# Mutating a nanobody against a Bacteroides cyclophilin-like protein

The target is a cyclophilin-like domain-containing protein from Bacteroides: MAEKQDIPMNQFQIVTDADYVYVEKGNSQGKITAEDLMEQMGLFRKTFTIPAGGQFELPFDSGLITVQNYSQNHDKSVAILYANGRGNVIVSAGTISFFSDVEDKICVINTGDKTKYIIKNRTAKDRAVKVTFIQ

The starting binder is a nanobody, numbered sequentially along its chain: QVQLVESGGGLVQPGGSLRLSCVASGFTLRDYDMNWFRQAPGKEREFVAGVIWDDGYPYYADSVKGRFTVSRDDAKNTVYLQMNSLKPEDTGVYYCKRIDVKTAESLWGQGTQVTVSS

Co-folded model of the target and the binder:
Amino acid sequence: MAEKQDIPMNQFQIVTDADYVYVEKGNSQGKITAEDLMEQMGLFRKTFTIPAGGQFELPFDSGLITVQNYSQNHDKSVAILYANGRGNVIVSAGTISFFSDVEDKICVINTGDKTKYIIKNRTAKDRAVKVTFIQ
Amino acid sequence: QVQLVESGGGLVQPGGSLRLSCVASGFTLRDYDMNWFRQAPGKEREFVAGVIWDDGYPYYADSVKGRFTVSRDDAKNTVYLQMNSLKPEDTGVYYCKRIDVKTAESLWGQGTQVTVSS
């Protein structure tokens, strides 16, 4: 069975967004999702909602995090997260708690026997956030 | 006109599986965060799972992680919840919820009953 002809890379369109990234190693060819590639590079950046009483597992156990709470005073915060659930708050915000599970706040904490951080909505309302997390 | 309709609930034995569907009408799912909640009798609604609007990235409550899988089919304007290894404590009415990413305003579906019992 004859192989189909590949398109040379110099004929690819330049794009500004993609679902996948083409990869080669030696004679092997494959693909990785853009999200998986970004996470392997230690990058996470999303705008989303966390419902009241809900939570979201972040992809890293350490790094620099920025959390913006659009739905509550547009609060912005910055912290350094260590792998052991501790760290340093660089820019505090009244609606955001780091390292402690505090009622009526958006909380960024390590969950015991898990190494990845979570972001938890301890408020009574759904909250819209933007999270940037660099490992 | 704008509506969420859940289906796929039923009676199942412990260890069993169910697949819930949430069909959206009057809007495009991809523009909103979509969540599943559940409510046991006499309890408050609790978060179960969600998908993020732009890429369908899934996230879960601790109590269902590893057992439930949430997904979104943009072509069918439908969100799914695959529930495996069901336990009696999973019993309740399951609701689909749409949340506007910019305002956090929400819309609930009507719910579908899931009962896990011998």

Every structure and every change in binding described here is predicted by computation, not measured.

1. The first variant combines Y59->E in CDR2 with V101->S and S106->F in CDR3. Its predicted binding is worse than that of the starting design, which remains the baseline. Binder Y59 hydrogen-bonds to the backbone of target T49 and rests against F56, while V101 and S106 only graze the target. The variant has no reliable modelled pose, so its contacts are unknown. Trading a ring for a charge beside F56 may hurt, but the three mutations cannot be separated.

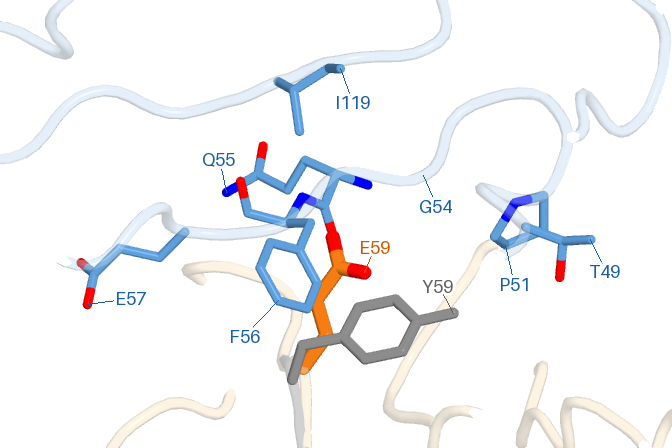
Y59->E overlaid on the baseline pose near target T49, F56 and E57, with the old side chain gray, the new one orange and target residues blue. In every panel, a dashed line is a polar contact in that particular model; the text counts only contacts that most of the models share.

2. The variant with D55->H in CDR2 and I99->Y in CDR3 is predicted to bind the target worse. In the baseline, binder D55 forms a salt bridge with target K46, despite lying near the like-charged E35, and I99 sits against target T49 and D126. Histidine gives up the negative charge and tyrosine needs more room. Either could matter, as no dependable pose emerges.

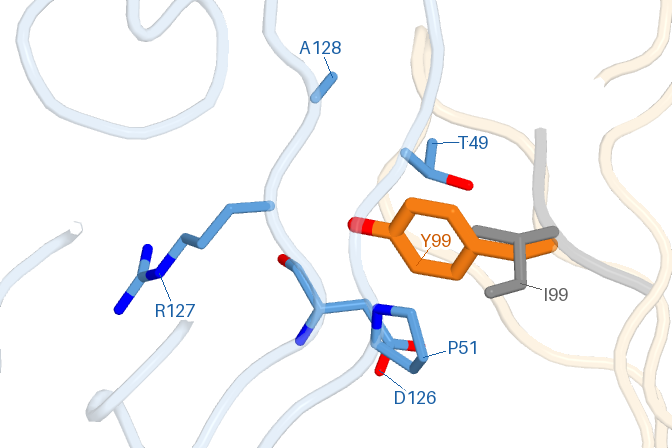
I99->Y overlaid on the baseline pose near target T49, D126 and R127.

3. Together, Y57->N in CDR2 and V101->L in CDR3 reduce predicted affinity. Binder Y57 lies against target K46 and F56, where a ring can cover both the lysine's hydrocarbon stem and the phenyl group. The small, polar asparagine probably cannot do the same. However, the variant's placement is uncertain, and leucine at the lightly engaged position 101 may share responsibility.

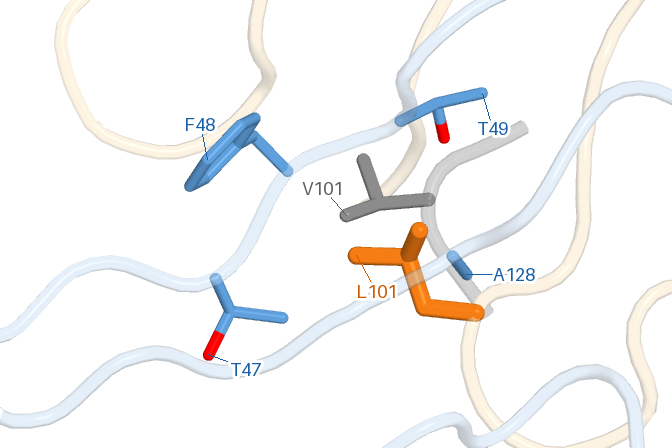
V101->L beside target T47, F48, T49 and A128.

4. Predicted binding after D55->E alone is worse than that of the baseline. The mutation keeps the charge that pairs with target K46 and adds one methylene group, yet the complex is no longer modelled with confidence. Length seems to matter here, perhaps because a longer acid fits poorly between target K46 and the repelling E35.

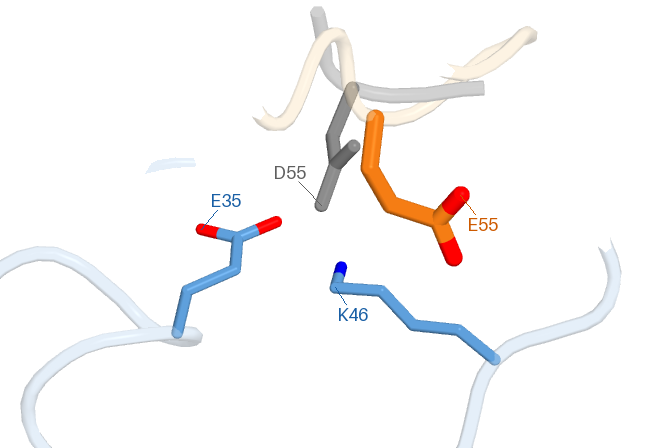
D55->E overlaid on the baseline pose near target E35 and K46.

5. The variant carrying I52->Y in CDR2 and A104->P in CDR3 is expected to bind less well. Binder I52 nestles against target F48 and F56, and A104 against target D126 and R127. Tyrosine could crowd the two phenyl rings, and proline could distort CDR3. Without a trustworthy pose, both explanations remain guesses.

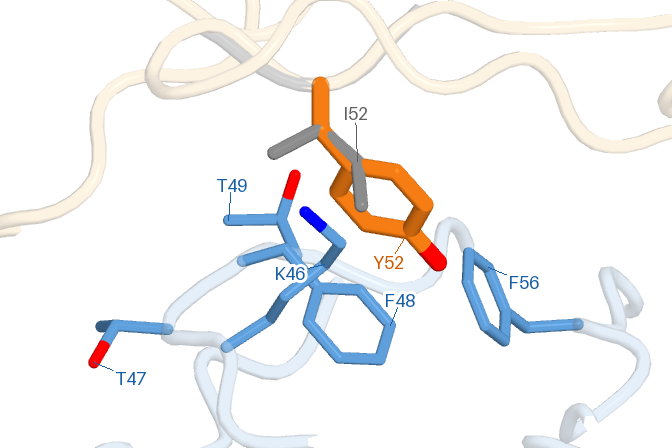
I52->Y overlaid on the baseline pose near target K46, F48 and F56.

6. The combination of I52->T, D55->E and A104->P is computed to lower affinity, and it also lacks a clear pose. Threonine would bring a hydroxyl to the nonpolar patch formed by target F48 and F56. Since D55->E is already unfavorable by itself, this result says little about the other two mutations.

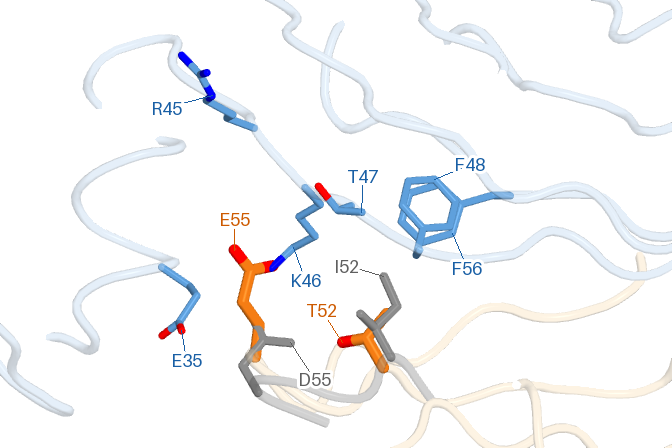
I52->T and D55->E overlaid on the baseline pose near target E35, K46, F48 and F56.

7. With A104->S, predicted binding is better than that of the baseline, and this variant takes its place. Where alanine sits against target D126 and R127, serine only brushes S71 and D126. A hydroxyl may be comfortable among these polar loop residues, but the lighter contacts do not explain the gain.

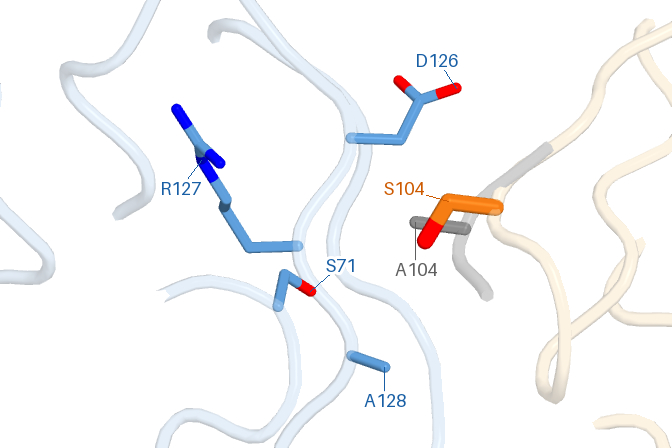
A104->S beside target S71, D126, R127 and A128.

8. The I52->V variant is predicted to bind far worse. In the new baseline, binder I52 touches target K46 as well as F48 and F56. Valine is just one carbon smaller, yet no convincing pose is found. It may leave the packing too loose when the surrounding binder residues stay as they are.

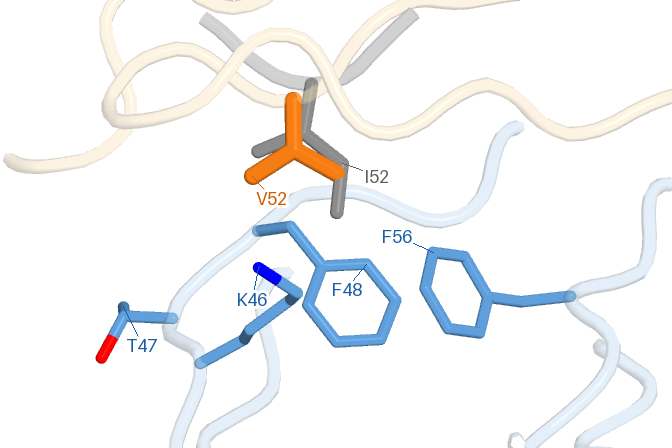
I52->V beside target K46, F48 and F56.

9. Pairing W53->T with D55->Y, both in CDR2, sharply reduces predicted affinity. Binder W53 hydrogen-bonds to the backbone of target T47, and D55 supplies the salt bridge to K46. Threonine lacks tryptophan's reach and tyrosine lacks the charge, so two neighboring polar anchors are probably lost at once. The variant cannot be placed reliably enough to confirm this.

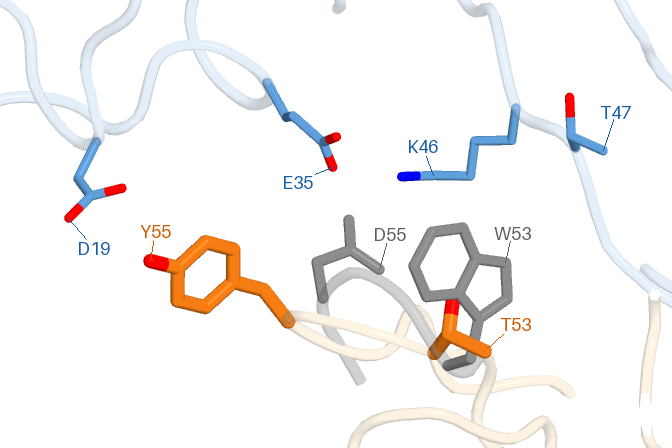
W53->T and D55->Y overlaid on the baseline pose near target E35, K46 and T47.

10. After I52->R and Y59->W, predicted binding is far worse than that of the baseline, and the pose is unresolved. Both original residues touch target F56. Arginine would put a long, positive side chain beside two phenyl rings and the positive target K46, while tryptophan removes the hydroxyl of binder Y59. The arginine looks the poorer match, though this variant alone cannot show it.

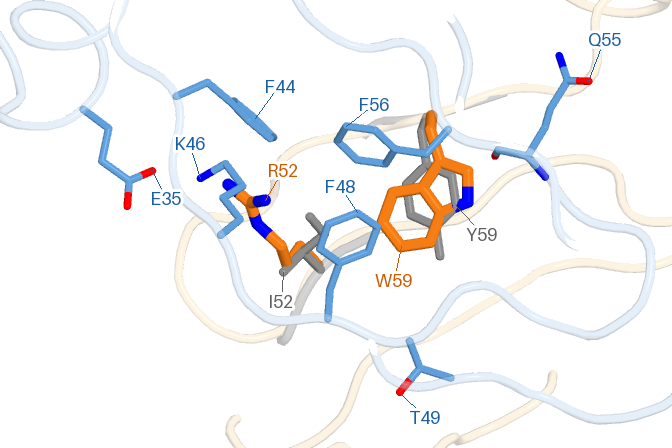
I52->R and Y59->W overlaid on the baseline pose near target K46, F48, T49 and F56.

11. The Y57->V variant is expected to bind the target much less well. No credible pose is available, but valine is probably too short to span target K46 and F56 as the tyrosine does. This single mutation suggests that hydrophobic character is not enough at binder position 57.

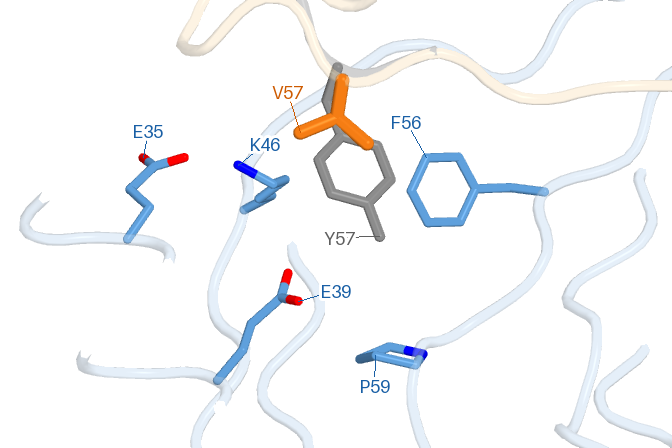
Y57->V overlaid on the baseline pose near target K46, F56 and P59.

12. Combining I52->V with Y59->W enhances predicted affinity, and both enter the baseline. Binder V52 keeps only the contact with target F48. W59 gives up the hydrogen bond to target T49 but spreads across P51, Q55 and F56. Elsewhere, binder N35, F47 and D62 lose contacts with target P51, G54 and Q55, respectively.

Valine fares badly without the tryptophan in variant 8, so the broader ring may compensate for the smaller residue. Variant 10 differs from this one only at position 52, which shows that valine is strongly preferred to arginine alongside W59.

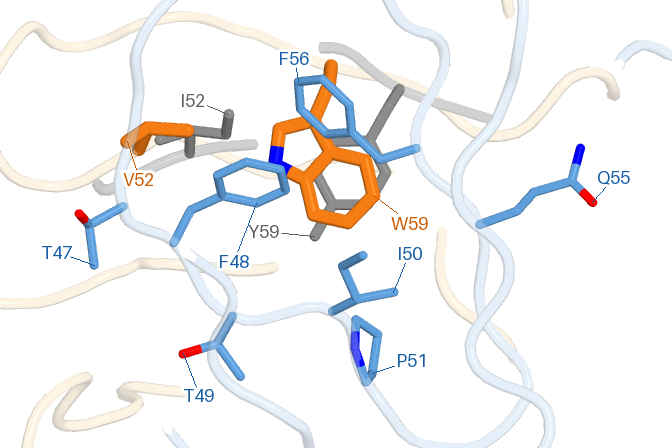
I52->V and Y59->W beside target F48, P51, Q55 and F56.

13. With D54->S, W59->Q and S104->I, predicted binding is better than that of the baseline, and all three are carried forward. Binder position 54, in CDR2, makes no lasting contact before or after. Q59 leaves target P51 and Q55, stays on F56, and lies against E57 while hydrogen-bonding to its backbone. I104 settles against target S71, D126, R127 and A128, a site that serine hardly reaches.

Binder V52 also gains contact with target F56, Y57 with F44, and V101 with T49, while binder D33 loses target F48 and Y57 loses E35. The new hydrogen bond and fuller packing plausibly help, but no one mutation can be credited.

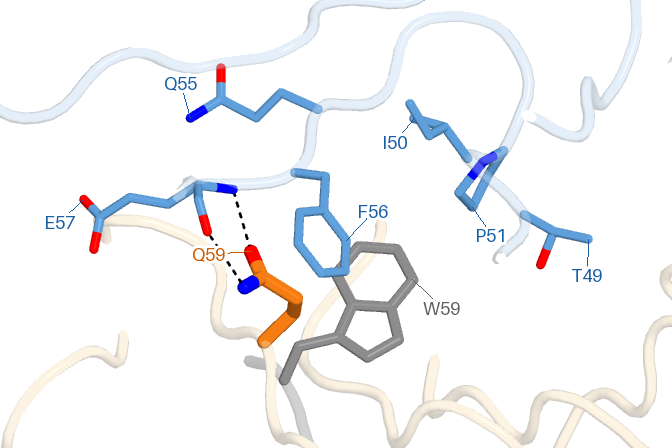
W59->Q beside target P51, Q55, F56 and E57.

14. The I104->H variant is predicted to bind far worse. Histidine hydrogen-bonds to target S71 and still touches A128, but it loses isoleucine's contacts with D126 and R127. Binder I99 picks up target D126, and binder D33 no longer packs against T49. One added hydrogen bond apparently does not make up for a poorer fit along this loop.

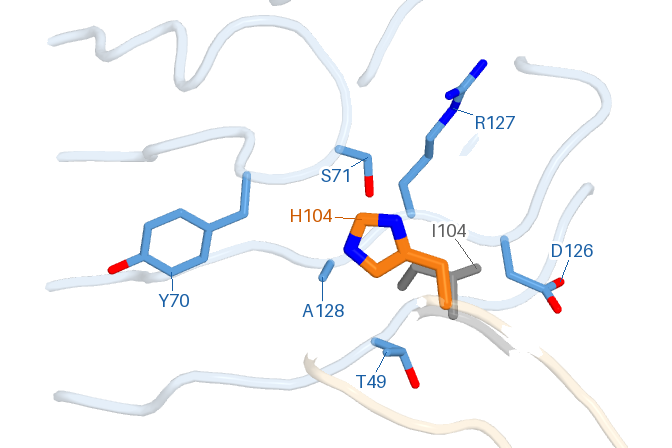
I104->H beside target S71, D126, R127 and A128.

15. Y57->E causes a large drop in predicted affinity. The binder's tyrosine covers target F44, K46 and F56, whereas glutamate keeps only F56 and forms no salt bridge with K46. Binder N35 and F47 gain contacts around target P51, but binder D33 loses its packing on T49 and I104 loses R127. As with valine, the likely cost is the missing broad ring.

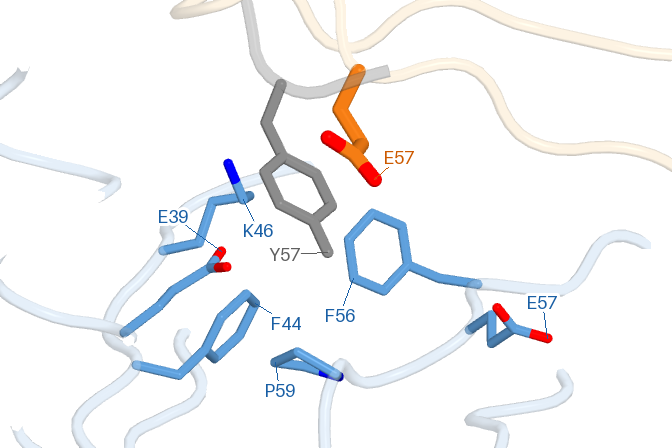
Y57->E beside target F44, K46 and F56.

The best design overall is variant 13, which differs from the start by I52->V, D54->S, Y59->Q and A104->I. It is predicted to bind far better than the starting nanobody, with moderate confidence in the modelled interface.

Its sequence is: QVQLVESGGGLVQPGGSLRLSCVASGFTLRDYDMNWFRQAPGKEREFVAGVVWSDGYPQYADSVKGRFTVSRDDAKNTVYLQMNSLKPEDTGVYYCKRIDVKTIESLWGQGTQVTVSS

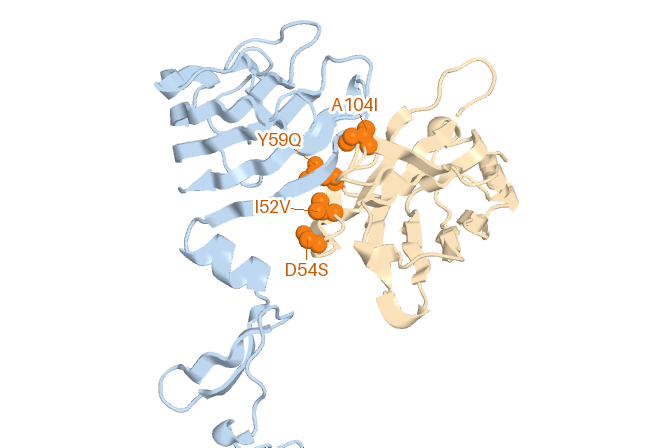
The final complex, with the target pale blue, the binder pale orange and the side chains that differ from the start as orange spheres.

The predictions favor a binder that covers target F44, F48 and F56 with CDR2. This calls for tyrosine at binder position 57 and a branched hydrophobic residue at 52, where valine succeeds with tryptophan or glutamine at 59 but not with tyrosine. Glutamine at 59 both touches target F56 and bonds to the backbone of E57. In CDR3, isoleucine at 104 fits against target S71 and D126 to A128, while I99 and V101 rest on T49.

Polar anchors complete the modelled interface. Binder D55, K65 and K97 pair with target K46, E57 and D126, respectively, and binder D33 and W53 hydrogen-bond to target T49 and T47. Of these, only D55 is tested alone, and aspartate is preferred to glutamate. The predictions also argue against valine or glutamate at binder position 57, arginine at 52 and histidine at 104, and they favor judging positions 52 and 59 as a pair.